# Antibody replacements against competence protein ComF

The target is competence protein ComF from Clostridium: MPPYKNYAEDQVEHVLKSVLKDYPNICTCQKCLDDMSALALNSIKPKYVVSEEGKIYTTALNEIDKQEEISITAQVIRAVEKVSANPKHHEYR

Starting antibody Fv, numbered sequentially along each chain: VH: QVQLVQSGAEVKKPGSSVKVSCKASGGGERIPRVSWVRQAPGQGLEWMGGIDLGEGTANYAQKFQGRVTITADESTSTAYMELSSLRSEDTAVYYCARGGLILKLLDFWGQGTLVTVSS VL: DIVMTQSPDSLAVSLGERATINCKSSQSLYNEKFQVNLVAWYQQKPGQPPKLLIYWAVVLESGVPDRFSGSGSGTDFTLTISSLQAEDVAVYYCQQTYSTPWTFGQGTKVEIK

Co-folded model of the target and the binder:
């Protein structure tokens, strides 16, 4: 297990679950969820943090600001809308 | 890449109507919402109204209520704006623009359609 | 209707210098659900449709150079071009998406000094 982690993955996962509540009629199969997550992650800056035995160093997390959180939420919403407008799940099953 | 392609320029007399089309092409992607924005020569931007293509529900700026009708055909990915009882001050470039359901922003715009109203 | 007032109406800036455009709304544009301000900024070059630059007051649209940035909250918002380039000559509009009818500022013309 590498001693570092991209914290943006945790942020996207958390935000995606919240955002999906606003879209009750779209596909949330695993392929679509993965596509949404990947598209959002490709649109935001990675935030690698160093962890030791599962701990995340708080110094790196303390520098996350409100503007960054807003941008992540926006990119997740854009990803959800884009994937749901043209799902690719039936092309890969 | 999605493109919004609008119908061509029109010259109209006062009291008539004009119907402008806006077709999405090139992506196969369903467009969730279209807005119509106009710009008189040398002037700023004025939102007229919009339509949710999935639900077919249109909403309008109060200024245009009763004169504007916005419709859509989801099967052809085309939105329409019809403005009736035209006056000379309706001379403008009319734009369609795409937006999302939650992010109600105008992230992609058609090329514009000049409508000239003259006697 | 929410009134959006831009200042200045026109701005002349030397190449490589900072350009600053202000936009003030007649009421707060803060959305509590997403904790964001519902303001967008557009660039319009002569003979072209407007192009989205910034949304939610601070989020840069994909493909827009990072010399563009947005800031502000409540009723006061700013678009900044950190180092003006020749291709940035345009009219800039702020817009609120807080409530219909969505309204635009009157525009700010940016020119090379």
């Amino acid at each position: 297990m590498p001693p570092y982690k991209n914290y943006a993955e945790d942020q996207v996962e958390h935000v995606l679950k919240s955002v999906l509540k606003d879209y009750p009629n779209i596909c949330t199969c695993q392929k679509c969820l993965d596509d949404m997550s990947a598209l959002a992650l490709n649109s935001i800056k990675p935030k690698y943090v160093v962890s030791e035995e599962g701990k995340i160093y708080t110094t790196a997390l303390n520098e996350i600001d409100k503007q960054e959180e807003i941008s992540i939420t926006a990119q997740v919403i854009r990803a959800v809308e884009k994937v749901s407008a043209n799902p690719k799940h039936h092309e890969y099953r | 890449q999605v493109q919004l392609v609008q119908s061509g320029a029109e010259v109209k007399k006062p009291g008539s109507s004009v119907k402008v089309s806006c077709k999405a092409s090139g992506g196969g992607e369903r467009i969730p919402r279209v807005s119509w924005v106009r710009q008189a020569p040398g002037q700023g931007l004025e939102w007229m109204g919009g339509i949710d293509l999935g639900e077919g529900t249109a909403n309008y700026a109060q200024k245009f209520q009763g004169r504007v009708t916005i419709t859509a055909d989801e099967s052809t990915s085309t939105a329409y704006m019809e403005l009736s009882s035209l006056r000379s001050e309706d001379t403008a470039v009319y734009y369609c623009a795409r937006g999302g359901l939650i992010l109600k922003l105008l992230d992609f715009w058609g090329q514009g359609t000049l409508v000239t109203v003259s006697s | 209707d929410i009134v959006m007032t831009q200042s200045p109406d026109s701005l002349a800036v030397s190449l490589g210098e900072r350009a600053t455009i202000n936009c003030k709304s007649s009421q707060s544009l803060y959305n509590e659900k997403f904790q964001v301000n519902l303001v967008a900024w557009y660039q319009q070059k002569p003979g072209q449709p407007p192009k989205l630059l910034i949304y939610w007051a601070v989020v840069l649209e994909s493909g827009v150079p990072d010399r563009f940035s947005g800031s502000g909250s409540g009723t006061d918002f700013t678009l900044t071009i950190s180092s003006l380039q020749a291709e940035d000559v345009a009219v800039y509009y702020c817009q609120q998406t807080y409530s219909t009818p969505w309204t635009f500022g009157q525009g700010t013309k940016v020119e090379i000094k």

Every structure and binding effect described here is computed, not measured.

## Heavy-chain Arg30 to Ile, light-chain Val58 to Gln

Heavy-chain Arg30 grazes target Ala85, while light-chain Val58 rests against target Gln67 and Ile70. Together, the replacements are predicted to diminish binding, so the starting design remains the current lead. No reliable pose emerges to explain why.

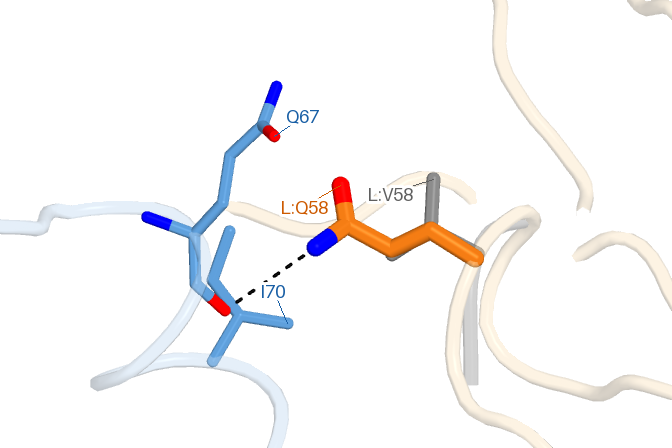
Light-chain Val58 to Gln near target Gln67 and Ile70, with the old side chain gray, the new orange and the target blue. Here and below, any dashes link polar atoms that lie close in one sampled model; the text counts only contacts that most of the models share.

## Heavy-chain Leu101 to Ile

Leu101, in CDR-H3, hydrogen-bonds through its backbone to target Glu81. Ile is predicted to boost binding, and this mutant becomes the current lead. Ile keeps that bond and reaches target Ile26, while heavy-chain Ile102 and Leu103 gain contacts with Glu81. Branching nearer the backbone may seat the loop better.

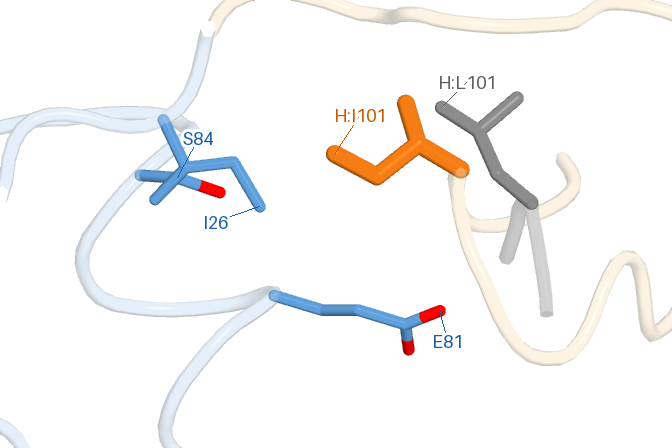
Heavy-chain Leu101 to Ile beside target Ile26, Glu81 and Ser84.

## Heavy-chain Glu29 to Lys and Arg30 to Lys

Glu29 forms a salt bridge with target Lys82 and touches target Ala85, whose backbone hydrogen-bonds to that of Arg30. Predicted binding diminishes, and the pair is dropped. Lys29 makes no lasting contact and Lys30 only brushes Ala85. Repulsion between Lys29 and Lys82 is a plausible contributor.

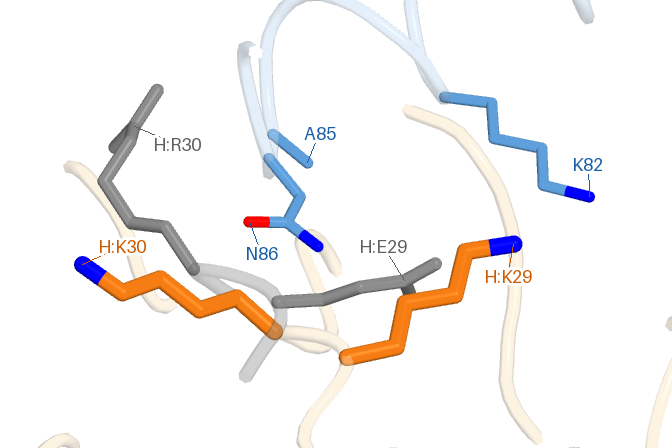
Heavy-chain Glu29 to Lys and Arg30 to Lys near target Lys82 and Ala85.

## Heavy-chain Gly100 to Thr and Ile101 to Leu

Gly100 skims target Glu81; Ile101 bonds to it and contacts target Ile26. This mutant is predicted to diminish binding and is set aside. Thr100 scarcely reaches Glu81, and the Ile26 contact disappears along with two neighbouring Glu81 contacts, possibly because Leu undoes the earlier gain.

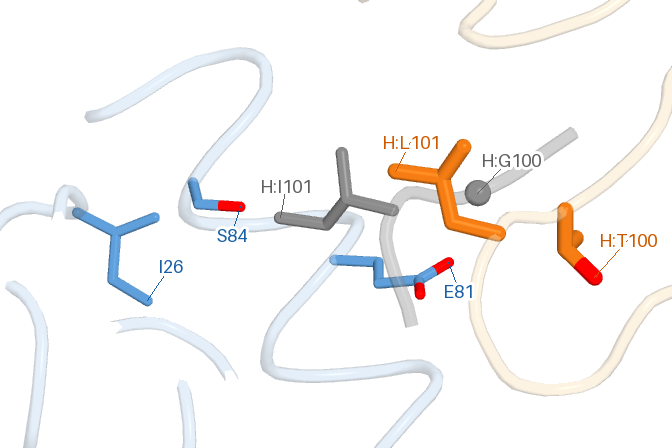
Heavy-chain Gly100 to Thr and Ile101 to Leu near target Ile26 and Glu81.

## Heavy-chain Gly100 to Leu, Ile102 to Pro and Asp107 to Ser, light-chain Glu61 to Leu

Gly100 lies near target Glu81, and Ile102 nestles among target Tyr23, Ile77, Val80 and Glu81. Asp107 and Glu61 both form salt bridges with target Arg78. Modelled binding diminishes sharply, and nothing is kept. The pose is uncertain, but proline cannot donate a backbone hydrogen bond, and removing both acids probably leaves Arg78 unpaired.

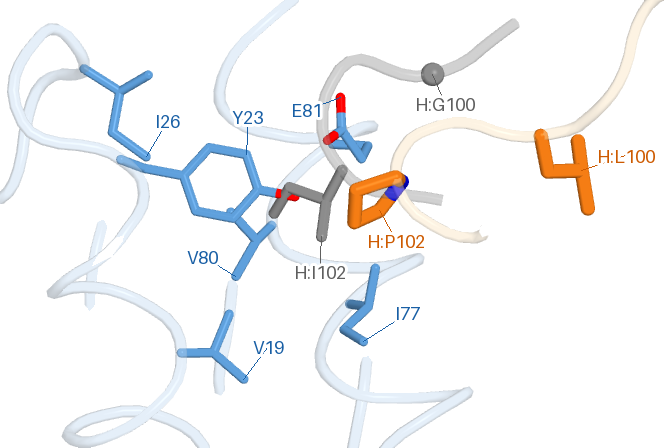
Heavy-chain Ile102 to Pro and Gly100 to Leu near target Tyr23, Ile77 and Glu81.

## Light-chain Val58 to Ser

Val58, in CDR-L2, leans on target Gln67 and Ile70. Ser alone is predicted to diminish binding greatly, so Val stays. No dependable pose results; a small polar side chain may cover Ile70 poorly.

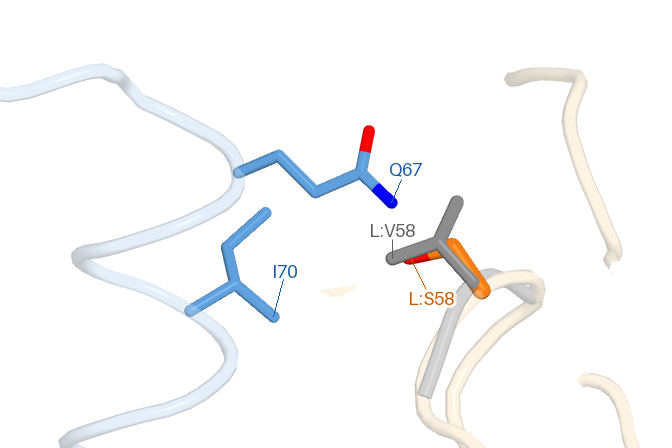
Light-chain Val58 to Ser, overlaid on the earlier pose, near target Gln67 and Ile70.

## Heavy-chain Gly27 to Asp, Ile101 to Ser and Leu103 to Ile, light-chain Trp56 to Ser

The Gly27 backbone bonds to target Asn86, Ile101 meets target Ile26, and Leu103 touches target Ile77, Arg78 and Glu81. Trp56 spans target Ile70, Thr73, Ala74 and Ile77. The combination is predicted to diminish binding severely and is discarded. Without a trustworthy pose, lost hydrophobic packing is only a likely explanation.

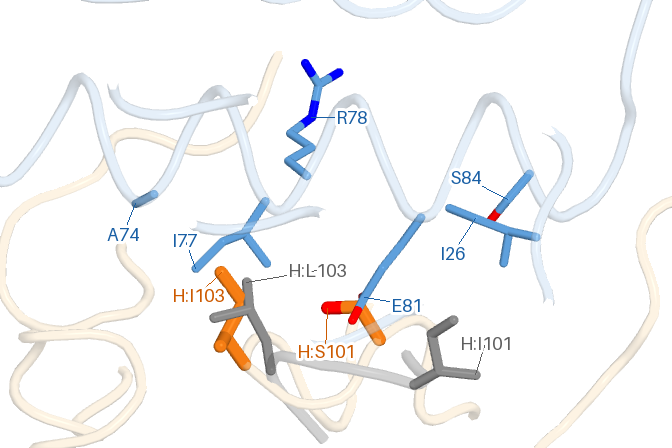
Heavy-chain Leu103 to Ile and Ile101 to Ser near target Ile26, Ile77 and Glu81.

## Heavy-chain Leu105 to Ala, light-chain Tyr55 to His

Leu105 brushes target Arg78, while framework residue Tyr55 hydrogen-bonds to it and covers target Ala74. Expected binding diminishes steeply, leaving the current lead in place. The complex is poorly defined; the smaller side chains may leave Arg78 less supported.

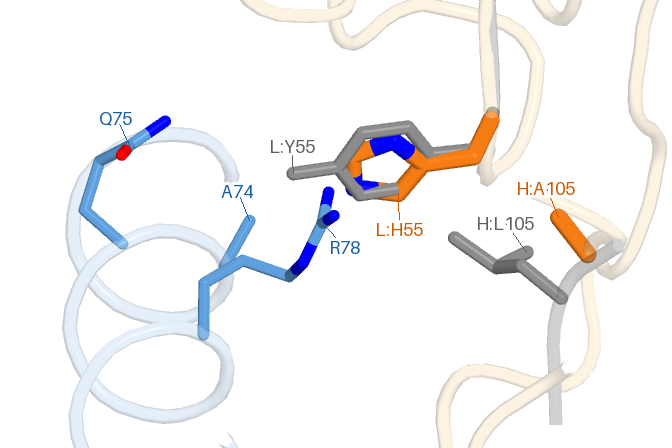
Light-chain Tyr55 to His and heavy-chain Leu105 to Ala, overlaid on the earlier pose, near target Ala74 and Arg78.

## Heavy-chain Gly99 to Thr, light-chain Asn37 to His, Val59 to Ile and Trp102 to Phe

Of these, only Val59 steadily touches the target, at Ala74. The mutant is predicted to boost binding, and all four replacements carry forward. Ile59 covers target Ile70, Ser71 and Ala74, while the others still lack steady contact. Its extra carbon may improve the fit, though that effect is not isolated. Light-chain Val58 loses Ile70, and heavy-chain Glu29 loses its salt bridge.

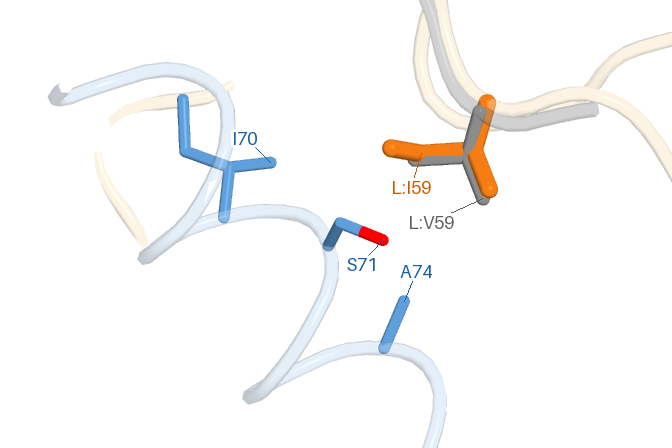
Light-chain Val59 to Ile beside target Ile70, Ser71 and Ala74.

## Heavy-chain Leu103 to Asn

Leu103 lies against target Ile77, Arg78 and Glu81. With Asn, predicted binding diminishes, so Leu is retained. The backbone bond to Glu81 survives but the packing goes, suggesting that the nonpolar side chain itself matters.

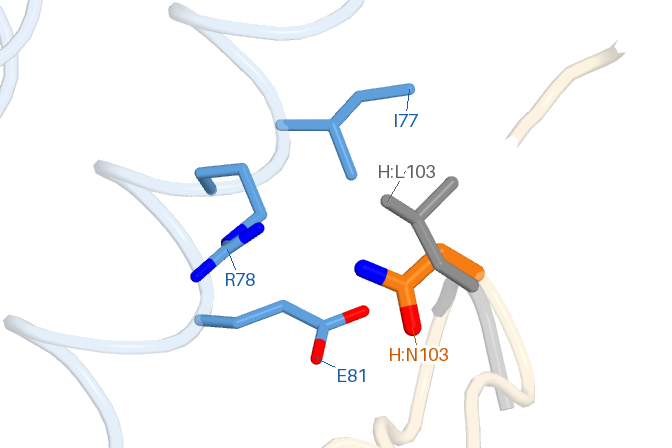
Heavy-chain Leu103 to Asn beside target Ile77, Arg78 and Glu81.

## Heavy-chain Arg30 to Lys

Arg30 bonds backbone to backbone with target Ala85. Predicted binding is essentially unchanged, and the current lead keeps Arg. Lys preserves the bond, which needs no particular side chain. This points to heavy-chain Glu29 to Lys as the likelier cost in the earlier pair.

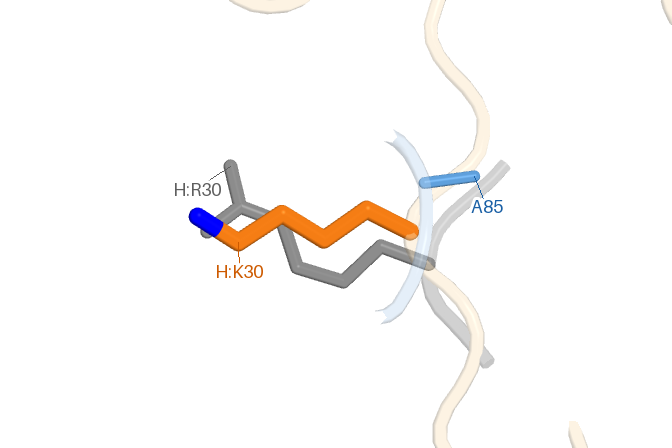
Heavy-chain Arg30 to Lys beside target Ala85.

## Light-chain Ile59 to Lys

Ile59 sits over target Ile70, Ser71 and Ala74. Lys is predicted to diminish binding drastically and is rejected. No credible pose remains, perhaps because this uncharged patch cannot offset a buried charge.

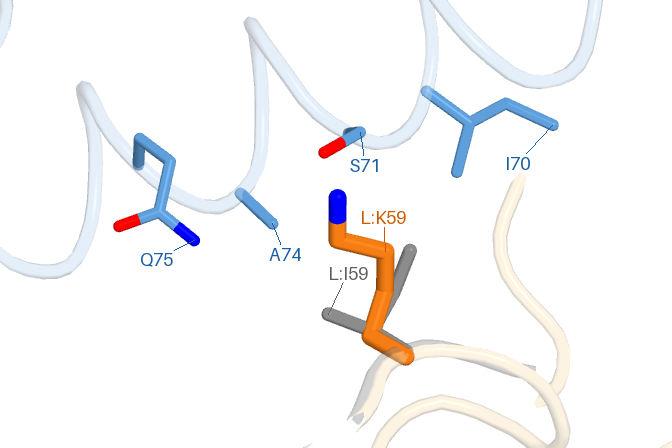
Light-chain Ile59 to Lys, overlaid on the earlier pose, near target Ile70, Ser71 and Ala74.

## Light-chain Lys33 to Val and Trp56 to Gln

Lys33 forms a salt bridge with target Asp22, and Trp56 covers the target helix from Ile70 to Ile77. Computed binding diminishes greatly, so both originals stay. The pose is unresolved; losing the charge pair, the broad aromatic surface or both could be responsible.

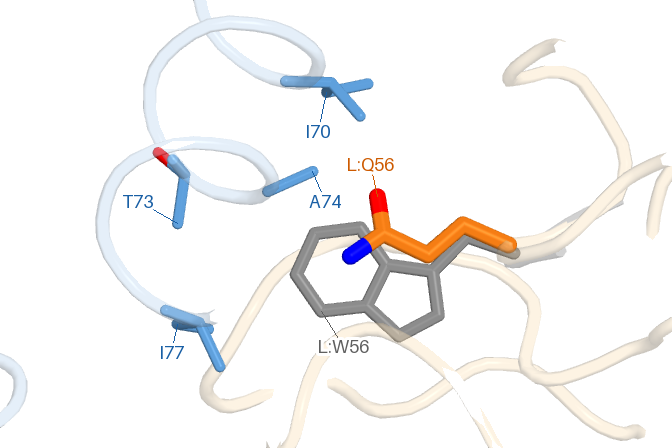
Light-chain Trp56 to Gln, overlaid on the earlier pose, near target Ile70, Thr73, Ala74 and Ile77.

## Heavy-chain Pro32 to Leu and Gly100 to Thr

Pro32 rests on target Ala85, and Gly100 just reaches target Glu81. The pair is predicted to boost binding and joins the current lead. Thr100 touches and hydrogen-bonds to Glu81, while Leu32 grazes target Ser84 and Ala85. Heavy-chain Glu29 regains its salt bridge, though heavy-chain Ile101 loses its backbone bond. Thr100 made no such bond in its earlier mutant, so any benefit probably depends on its neighbours.

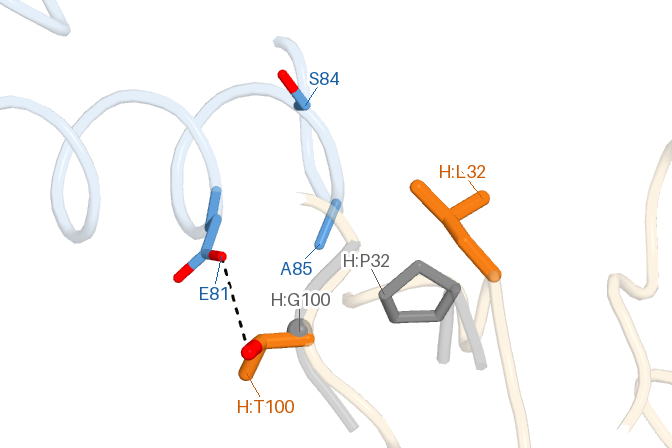
Heavy-chain Gly100 to Thr and Pro32 to Leu near target Glu81, Ser84 and Ala85.

## Heavy-chain Gly27 to Asp, Ile101 to Arg and Leu103 to Val, light-chain Ile59 to Met

Gly27 now has no steady contact. Ile101 touches target Ile26, Leu103 target Ile77 and Arg78, and Ile59 target Ile70, Ser71 and Ala74. This mutant is predicted to diminish binding strongly and is dropped. Met59 keeps the same partners and Asp27 grazes target Asn86, but Arg101 shifts to target Tyr23 and Val103 hardly reaches Ile77. Disturbed CDR-H3 packing seems the likeliest cause.

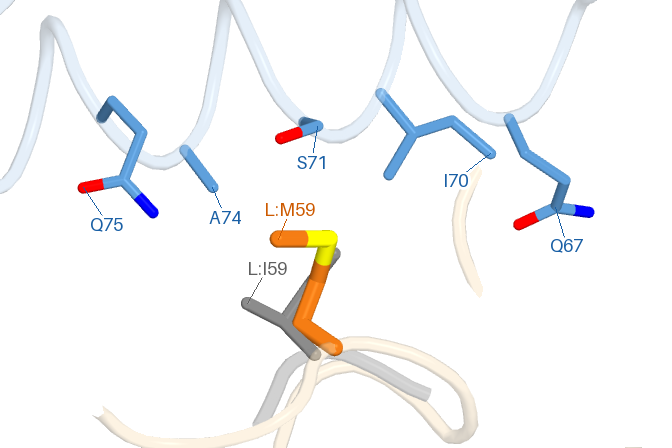
Light-chain Ile59 to Met beside target Ile70, Ser71 and Ala74.

## The final design and what ComF wants

The best design carries heavy-chain Pro32 to Leu, Gly99 to Thr, Gly100 to Thr and Leu101 to Ile, with light-chain Asn37 to His, Val59 to Ile and Trp102 to Phe. Together they are predicted to boost binding greatly over the start, with a confidently modelled interface.

Final sequence: VH: QVQLVQSGAEVKKPGSSVKVSCKASGGGERILRVSWVRQAPGQGLEWMGGIDLGEGTANYAQKFQGRVTITADESTSTAYMELSSLRSEDTAVYYCARTTIILKLLDFWGQGTLVTVSS VL: DIVMTQSPDSLAVSLGERATINCKSSQSLYNEKFQVHLVAWYQQKPGQPPKLLIYWAVILESGVPDRFSGSGSGTDFTLTISSLQAEDVAVYYCQQTYSTPFTFGQGTKVEIK

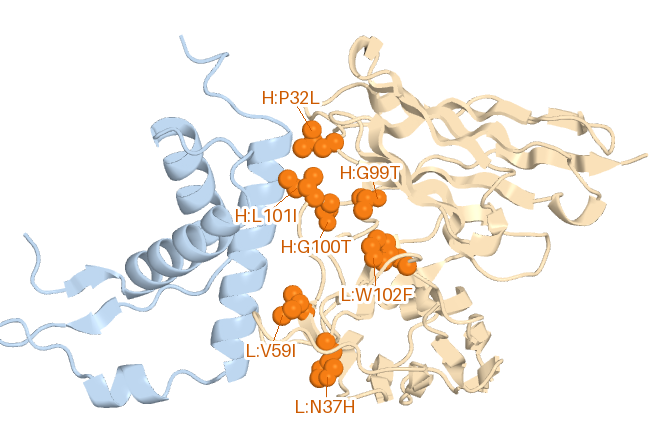
The final complex, with the target pale blue, the binder pale orange and side chains changed from the start as orange spheres.

The predictions favor hydrophobic cover for the target helix from Ile70 to Ile77: aromatics at light-chain 34, 55 and 56, Ile at light-chain 59 and Leu at heavy-chain 103. Isoleucines at heavy-chain 101 and 102 extend that cover to target Ile26 and Tyr23.

Around this core, they favor matched polar partners: heavy-chain Asp107 and light-chain Glu61 for target Arg78, heavy-chain Glu29 for target Lys82, light-chain Lys33 for target Asp22, and heavy-chain Thr100 plus the CDR-H3 backbone for target Glu81. These pairings, like the aromatics, are never tested singly.

The clearest things to avoid, each predicted to diminish binding on its own, are Ser at light-chain 58, Lys at light-chain 59 and Asn at heavy-chain 103. All three put a polar or charged group where the predictions favor a branched, nonpolar one.